# A minibinder against a folate pathway enzyme

The target was 2-amino-4-hydroxy-6-hydroxymethyldihydropteridine diphosphokinase, an enzyme of folate biosynthesis, from Lacticaseibacillus. The site lay near the C-terminal end of the sequence shown, across helices and neighbouring loop and strand residues.

Target sequence: MTEAYIGLGANLGDRFHNLHQAVQLLDETPKVQVVRQSLVYETQPVGDVPQDDYLNQVVVVETELNPQALLQRLHDIEAALHRQRIVRWGPRSVDLDLLVYGDVHMQSPELTLPHPELANRRFVLVPLLEVIDKAHATWIAELLMHTLDHNWVRPYSQEKEEL

Starting minibinder, 65 residues: NEEDLTLFERVRRRARRLEERGILSEEGRRLLAEMEEPPATDEEAEDLLIKLAKIEIANYAAQNQ

Modelled complex:
Amino acid sequence: MTEAYIGLGANLGDRFHNLHQAVQLLDETPKVQVVRQSLVYETQPVGDVPQDDYLNQVVVVETELNPQALLQRLHDIEAALHRQRIVRWGPRSVDLDLLVYGDVHMQSPELTLPHPELANRRFVLVPLLEVIDKAHATWIAELLMHTLDHNWVRPYSQEKEEL
Amino acid sequence: NEEDLTLFERVRRRARRLEERGILSEEGRRLLAEMEEPPATDEEAEDLLIKLAKIEIANYAAQNQ
Repeated sequence: MTEAYIGLGANLGDRFHNLHQAVQLLDETPKVQVVRQSLVYETQPVGDVPQDDYLNQVVVVETELNPQALLQRLHDIEAALHRQRIVRWGPRSVDLDLLVYGDVHMQSPELTLPHPELANRRFVLVPLLEVIDKAHATWIAELLMHTLDHNWVRPYSQEKEEL
Repeated sequence: NEEDLTLFERVRRRARRLEERGILSEEGRRLLAEMEEPPATDEEAEDLLIKLAKIEIANYAAQNQ
């Protein structure tokens, strides 16, 4: 069993529901169990993107799947949720990214671990620091300290509550 | 210049700079007060880094509500 960290993002339709469905499908996957979830965060739009902000979350799974099999399952979930849309064309309802897989370091055309953009994305690093295990927490905190990404990231709530 | 600093020194310097800019929370000021002397272990320095990072995250969230 290995802990893996999955980044989730949604900015179309019912964003929160799309995240929840993705997490549920992931947890229902044989040899995969969701063991921790970050809060859901609303994140600053980049450039001239549409008015809807992204919702982002990181979840932790325990898995017997190897990195490539887990990545394939993430793609399958993205495709399944895309097919449920009334309009089958256009952007996906949810993005799922494999961020960290135990202590694995690898680079291939299909998969780089740790995720190659990790150091550049506050919307990943913030929820990731929340759920990362102690052995990796210093590394993530250092990435946050040095990242050039200054976009805001805030907890998502239907009722604005103090954090 | 930062390549010459220990982890603890980098964390303390960052907290001091936030205080100078007037954007260090009360929790952050209490943490900075704990940094007058270097910690006894590297693990304690790492804990200070993680605490400061979490304090900064909360501060950014409050600024954007």

All complexes were modelled, so structures and binding outcomes alike were predictions rather than measurements. Each candidate was made from, and compared with, the best design so far, called the incumbent. Mutations always refer to the binder.

## The helical face around target Ala141

The first candidate was E2D+A53V. Binder Glu2, in a loop, had grazed target His146, and Ala53, in helix 3, had scarcely reached target Leu129 and Ala141. The pair was expected to improve binding greatly, and this design became the incumbent. Asp2 made no lasting contact, whereas Val53 packed against target Ala141 and Leu144. Better filling of a hydrophobic gap was the likely reason, although neither mutation was tested alone.

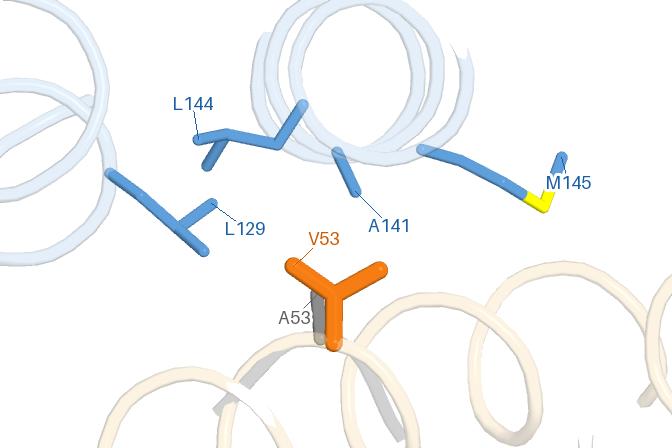
A53V near target Leu129, Ala141, Leu144 and Met145, with the old side chain gray, the new one orange and target residues blue. Only one of the repeated predictions is pictured each time, with dashes for its possible hydrogen bonds; a bond that most other predictions lack is treated as absent in the text.

L7F+E46D altered helix 1 Leu7, which had brushed target Glu142, and helix 3 Glu46, which had packed against and hydrogen-bonded to target Thr138. The change seemed to hurt predicted binding badly. Phe7 lay against target Thr138 and Glu142, but Asp46 touched Thr138 without the hydrogen bond, and binder Leu49 lost Glu142. The shorter acid, the bulky ring or both may have been responsible.

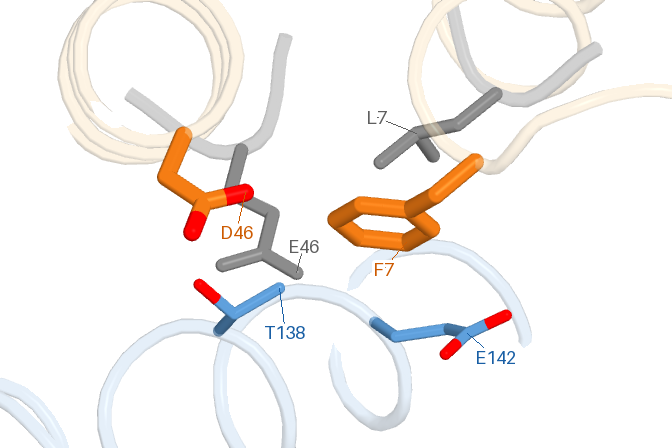
L7F+E46D beside target Thr138 and Glu142.

V53A+I57V shortened two helix 3 residues: Val53, on target Ala141 and Leu144, and Ile57, on target Val126. With both in place, binding was expected to decrease relative to the incumbent. Ala53 met target Ala141 and Met145 but not Leu144, while Val57 kept Val126. The smaller side chains probably filled the interface less well.

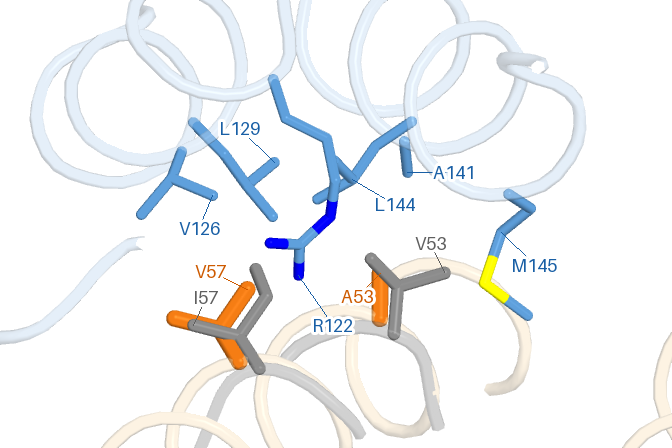
V53A+I57V with target Val126, Ala141, Leu144 and Met145.

I57P put proline in place of the isoleucine resting on target Val126. Following this mutation, the modelled complex showed severely impaired binding. Pro57 still reached Val126, but the incumbent's salt bridge from Asp47 to target Lys134 disappeared, as did the backbone hydrogen bond between binder Asn64 and target Arg154. Proline lacks an amide hydrogen and plausibly distorted helix 3.

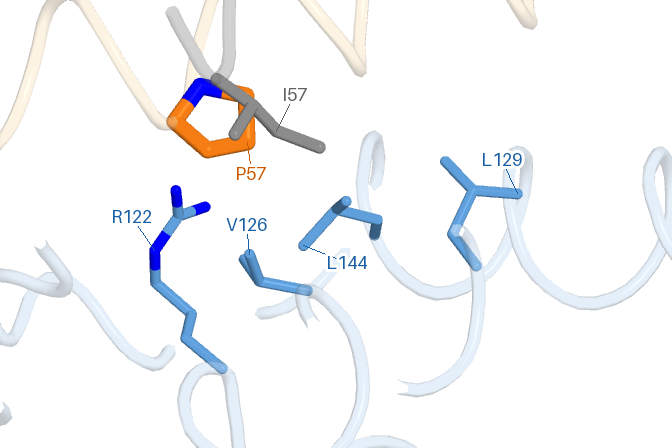
I57P among target Arg122, Val126, Leu129 and Leu144.

## Contacts around target Met145, Lys134 and Thr138

R14A replaced the helix 1 arginine that had lain against target Met145 and hydrogen-bonded to its backbone. The prediction for this variant was much weaker binding. Ala14 still touched Met145, but a methyl group cannot donate a hydrogen bond, which likely mattered. Binder Tyr60 also lost target Arg122, and a new salt bridge from binder Arg10 to target Glu142 apparently did not compensate.

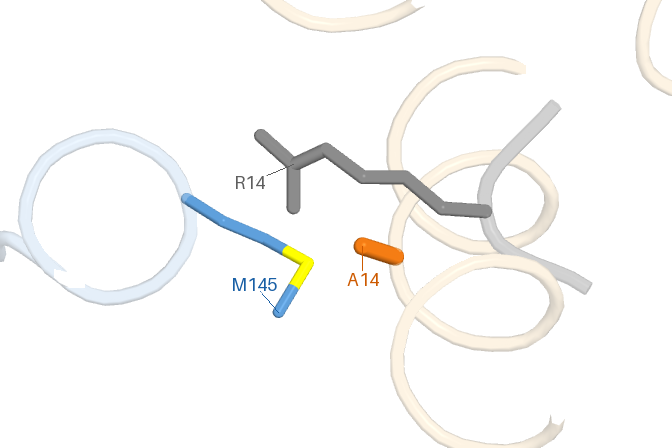
R14A beside target Met145.

D47Y+V53G changed Asp47, the partner of target Lys134, and Val53, which had sat on target Ala141 and Leu144. The combination was expected to weaken binding sharply. The binder could not be placed reliably, so its contacts were unknown. Losing a charge pair, or trading a hydrophobic side chain for helix-destabilizing glycine, could have contributed.

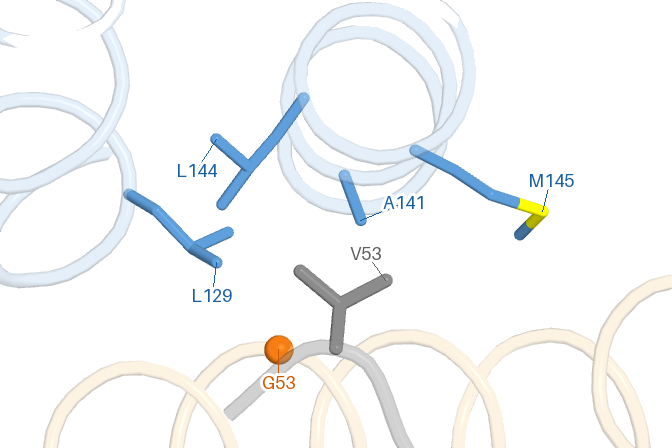
V53G with target Leu129, Ala141, Leu144 and Met145.

E46T+D47Q neutralized the adjacent acids that had engaged target Thr138 and Lys134. In the model, this seemed to do considerable harm. The binder shifted, leaving Thr46 just grazing target Ala137 and Gln47 without a stable partner. Binder Arg14 lost its hydrogen bond and approached the similarly charged target Arg122, while binder Val53 and Lys54 left target Ala141 and Leu129, respectively. The acids may together have held helix 3 in register.

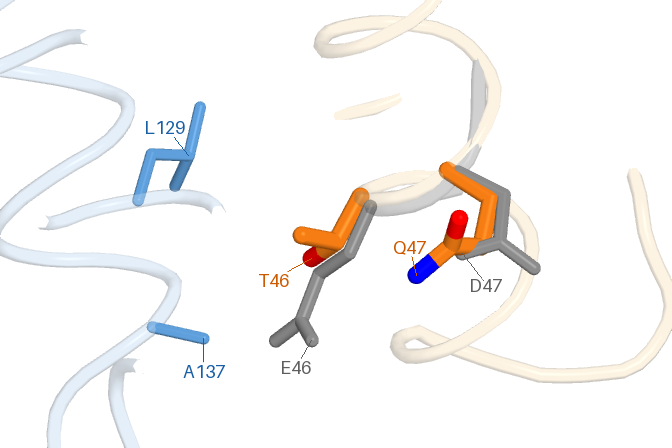
E46T+D47Q near target Leu129 and Ala137, with the old binder laid onto the new pose.

E46Y+D47Q replaced the same partners of target Thr138 and Lys134, this time with an aromatic ring at position 46. Once these were substituted, binding was expected to fall far below the incumbent's. No trustworthy arrangement emerged, again suggesting that one or both acids helped position the binder.

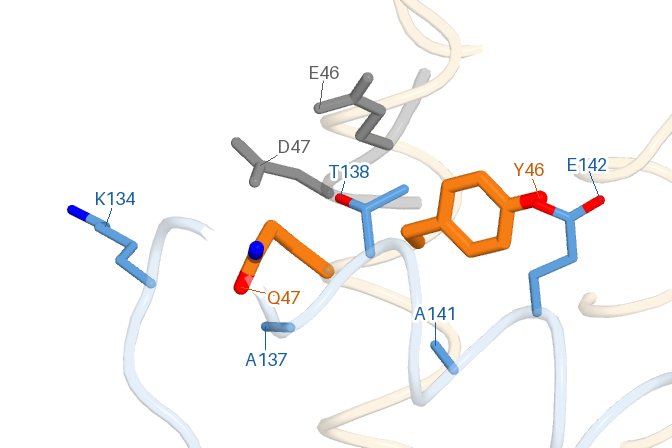
E46Y+D47Q with target Lys134, Ala137, Thr138 and Glu142.

## Along helix 3 toward target Arg154

E46Q+A61W changed Glu46, on target Thr138, and Ala61, which had rested on target Arg154 near the other end of helix 3. Afterwards, the complex showed greatly impaired predicted binding. Gln46 kept its packing but not its hydrogen bond. Trp61 reached target Tyr41, Arg154 and Pro155, yet binder Tyr60 lost target Arg122, and binder Asn64 lost target Trp152 and Arg154. The large indole may have displaced its neighbours.

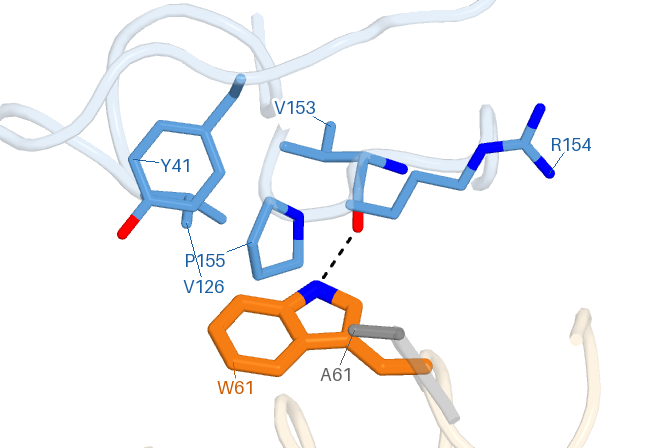
A61W among target Tyr41, Arg154 and Pro155.

I50N+N64Y replaced Ile50, which had covered target Ala137 and Thr138, and Asn64, which had contacted target Trp152 and Arg154. The computed verdict was far poorer binding. With no dependable pose, the cause remained uncertain, although a polar amide in a packing position and a bulky ring at the helix end were both plausible liabilities.

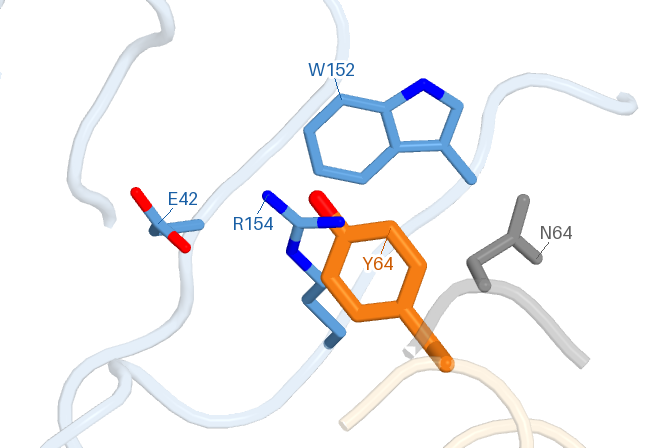
N64Y near target Glu42, Trp152 and Arg154, with the variant laid onto the earlier design's pose.

E46Q+I57L altered the binder's contacts with target Thr138 and Val126. The two mutations were expected to weaken binding substantially. Gln46 again lacked the hydrogen bond, and Leu57 stayed on Val126, while binder Ala61 and Asn64 lost their packing on target Arg154 and Trp152. Leucine's different branching may have nudged the helix, but its effect could not be separated from that of glutamine.

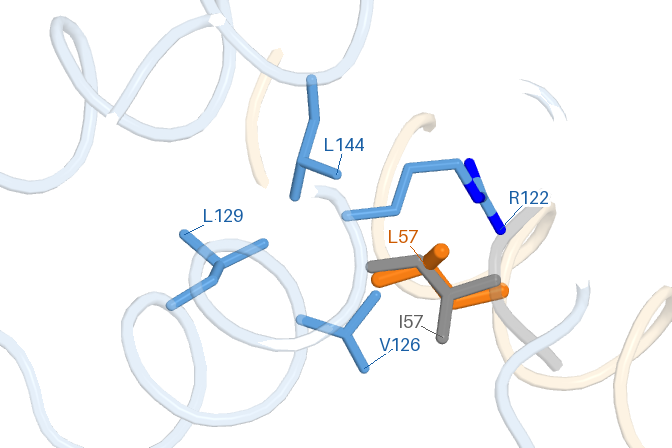
I57L with target Arg122, Val126, Leu129 and Leu144.

## Helices 1 and 3 across target Thr138 to Met145

E46N exchanged the glutamate hydrogen-bonded to target Thr138 for a shorter, neutral amide. The change seemed to hurt predicted binding. Asn46 retained both packing and hydrogen bond, and binder Arg10 and Glu43 gained salt bridges to target Glu142 and Lys134, respectively. These contacts did not explain the decline, though glutamate's length and charge may both have mattered.

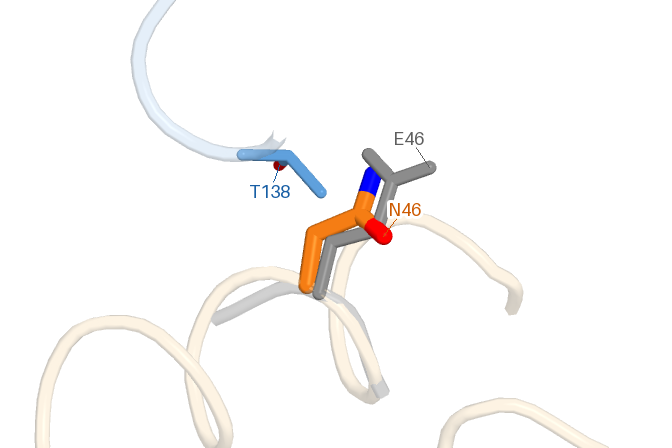
E46N beside target Thr138.

R14I placed a branched hydrophobic residue where arginine had packed on target Met145 and bonded to its backbone. For this variant, binding was expected to drop steeply relative to the incumbent. Modelling gave no reliable placement. Together with R14A, this suggested that nonpolar bulk could not replace arginine's reach and hydrogen bonding.

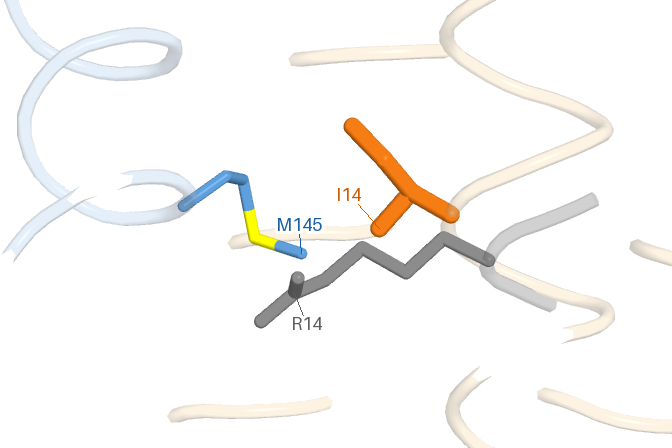
R14I beside target Met145.

L7K introduced a positive charge where leucine had lightly touched target Glu142. Following the mutation, the modelled complex showed much weaker binding. Lys7 also only skimmed Glu142 and formed no salt bridge. The contacts left the loss unexplained, though leucine may have supported the binder's own fold.

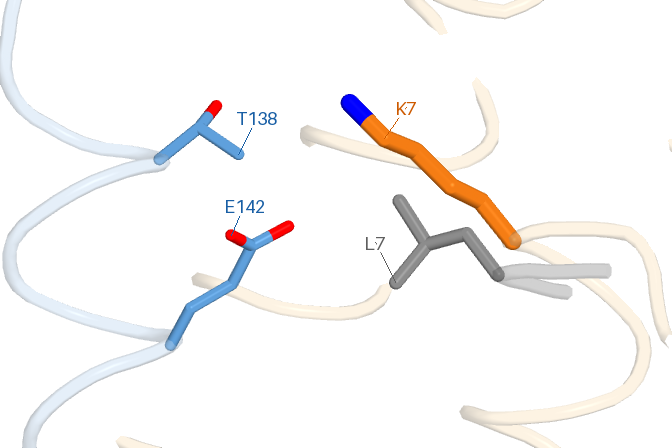
L7K near target Thr138 and Glu142.

## The surface from target Val126 to Trp152

I57V, now alone, trimmed one carbon from the side chain on target Val126. Here the prediction was weaker binding. Val57 kept Val126 and also touched target Leu144, so no lost contact accounted for the result. Isoleucine perhaps filled the space better, and it also suits a helix better than valine does.

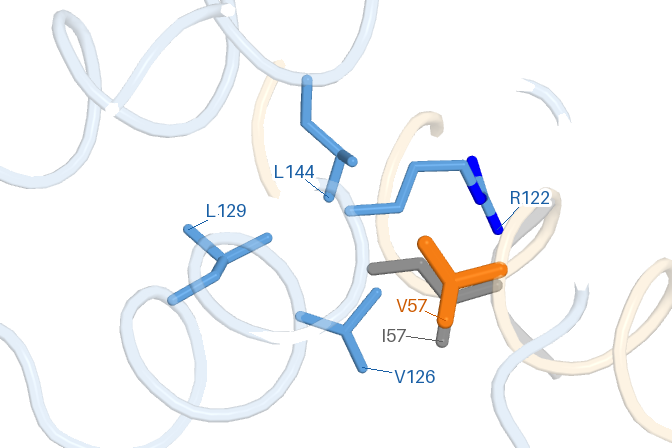
I57V among target Arg122, Val126, Leu129 and Leu144.

N64H replaced the asparagine that had packed against target Trp152 and made a backbone hydrogen bond to target Arg154. It was expected to improve binding, and the candidate became the incumbent. His64 preserved both interactions. Its flat imidazole may have fitted the tryptophan better, although the unchanged partners did not establish a cause.

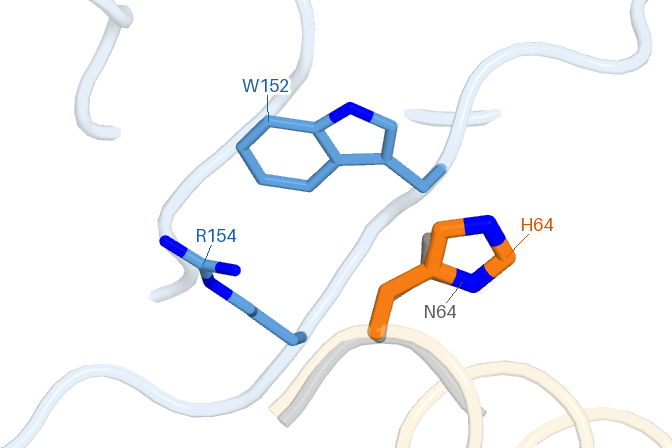
N64H beside target Trp152 and Arg154.

## The interface as a whole

The best design carried E2D+A53V+N64H. It had a confidently modelled interface and was predicted to bind far better than the starting minibinder.

Final sequence: NDEDLTLFERVRRRARRLEERGILSEEGRRLLAEMEEPPATDEEAEDLLIKLVKIEIANYAAQHQ

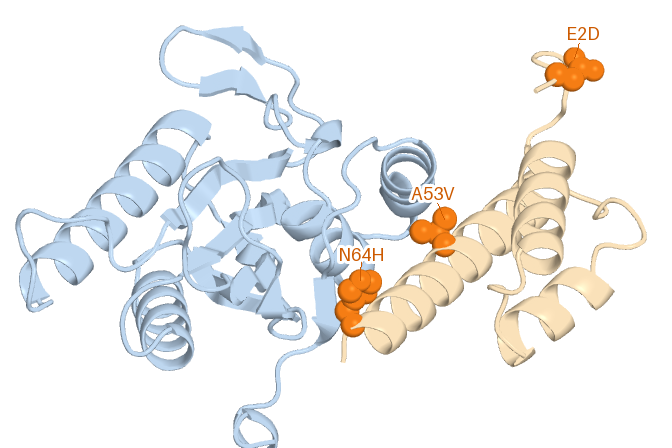
The final complex, with the target pale blue, the binder pale orange and side chains that differ from the start as orange spheres.

The predictions favored a hydrophobic stripe along binder helix 3: Leu49 on target Ala141, Glu142 and Met145, Ile50 on Ala137 and Thr138, Val53 on Ala141 and Leu144, and Ile57 on Val126. Around it, they favored binder Arg14 bonding to the target Met145 backbone, Glu46 to target Thr138, and Asp47 pairing with target Lys134. Binder Lys54 lay on target Leu129, and Tyr60 met target Arg122, Trp152 and the His150 backbone. Near the helix end, the preferred design kept a small Ala61 against target Arg154 and placed histidine at position 64 against target Trp152.

The predictions disfavored proline or valine at binder position 57, alanine or isoleucine at 14, lysine at 7 and asparagine at 46. Evidence from paired mutations also argued, less directly, against shrinking Val53, neutralizing Asp47, making Ile50 polar or enlarging Ala61. Additional contacts did not by themselves mean better predicted binding, and both improvements left the existing hydrogen bonds in place.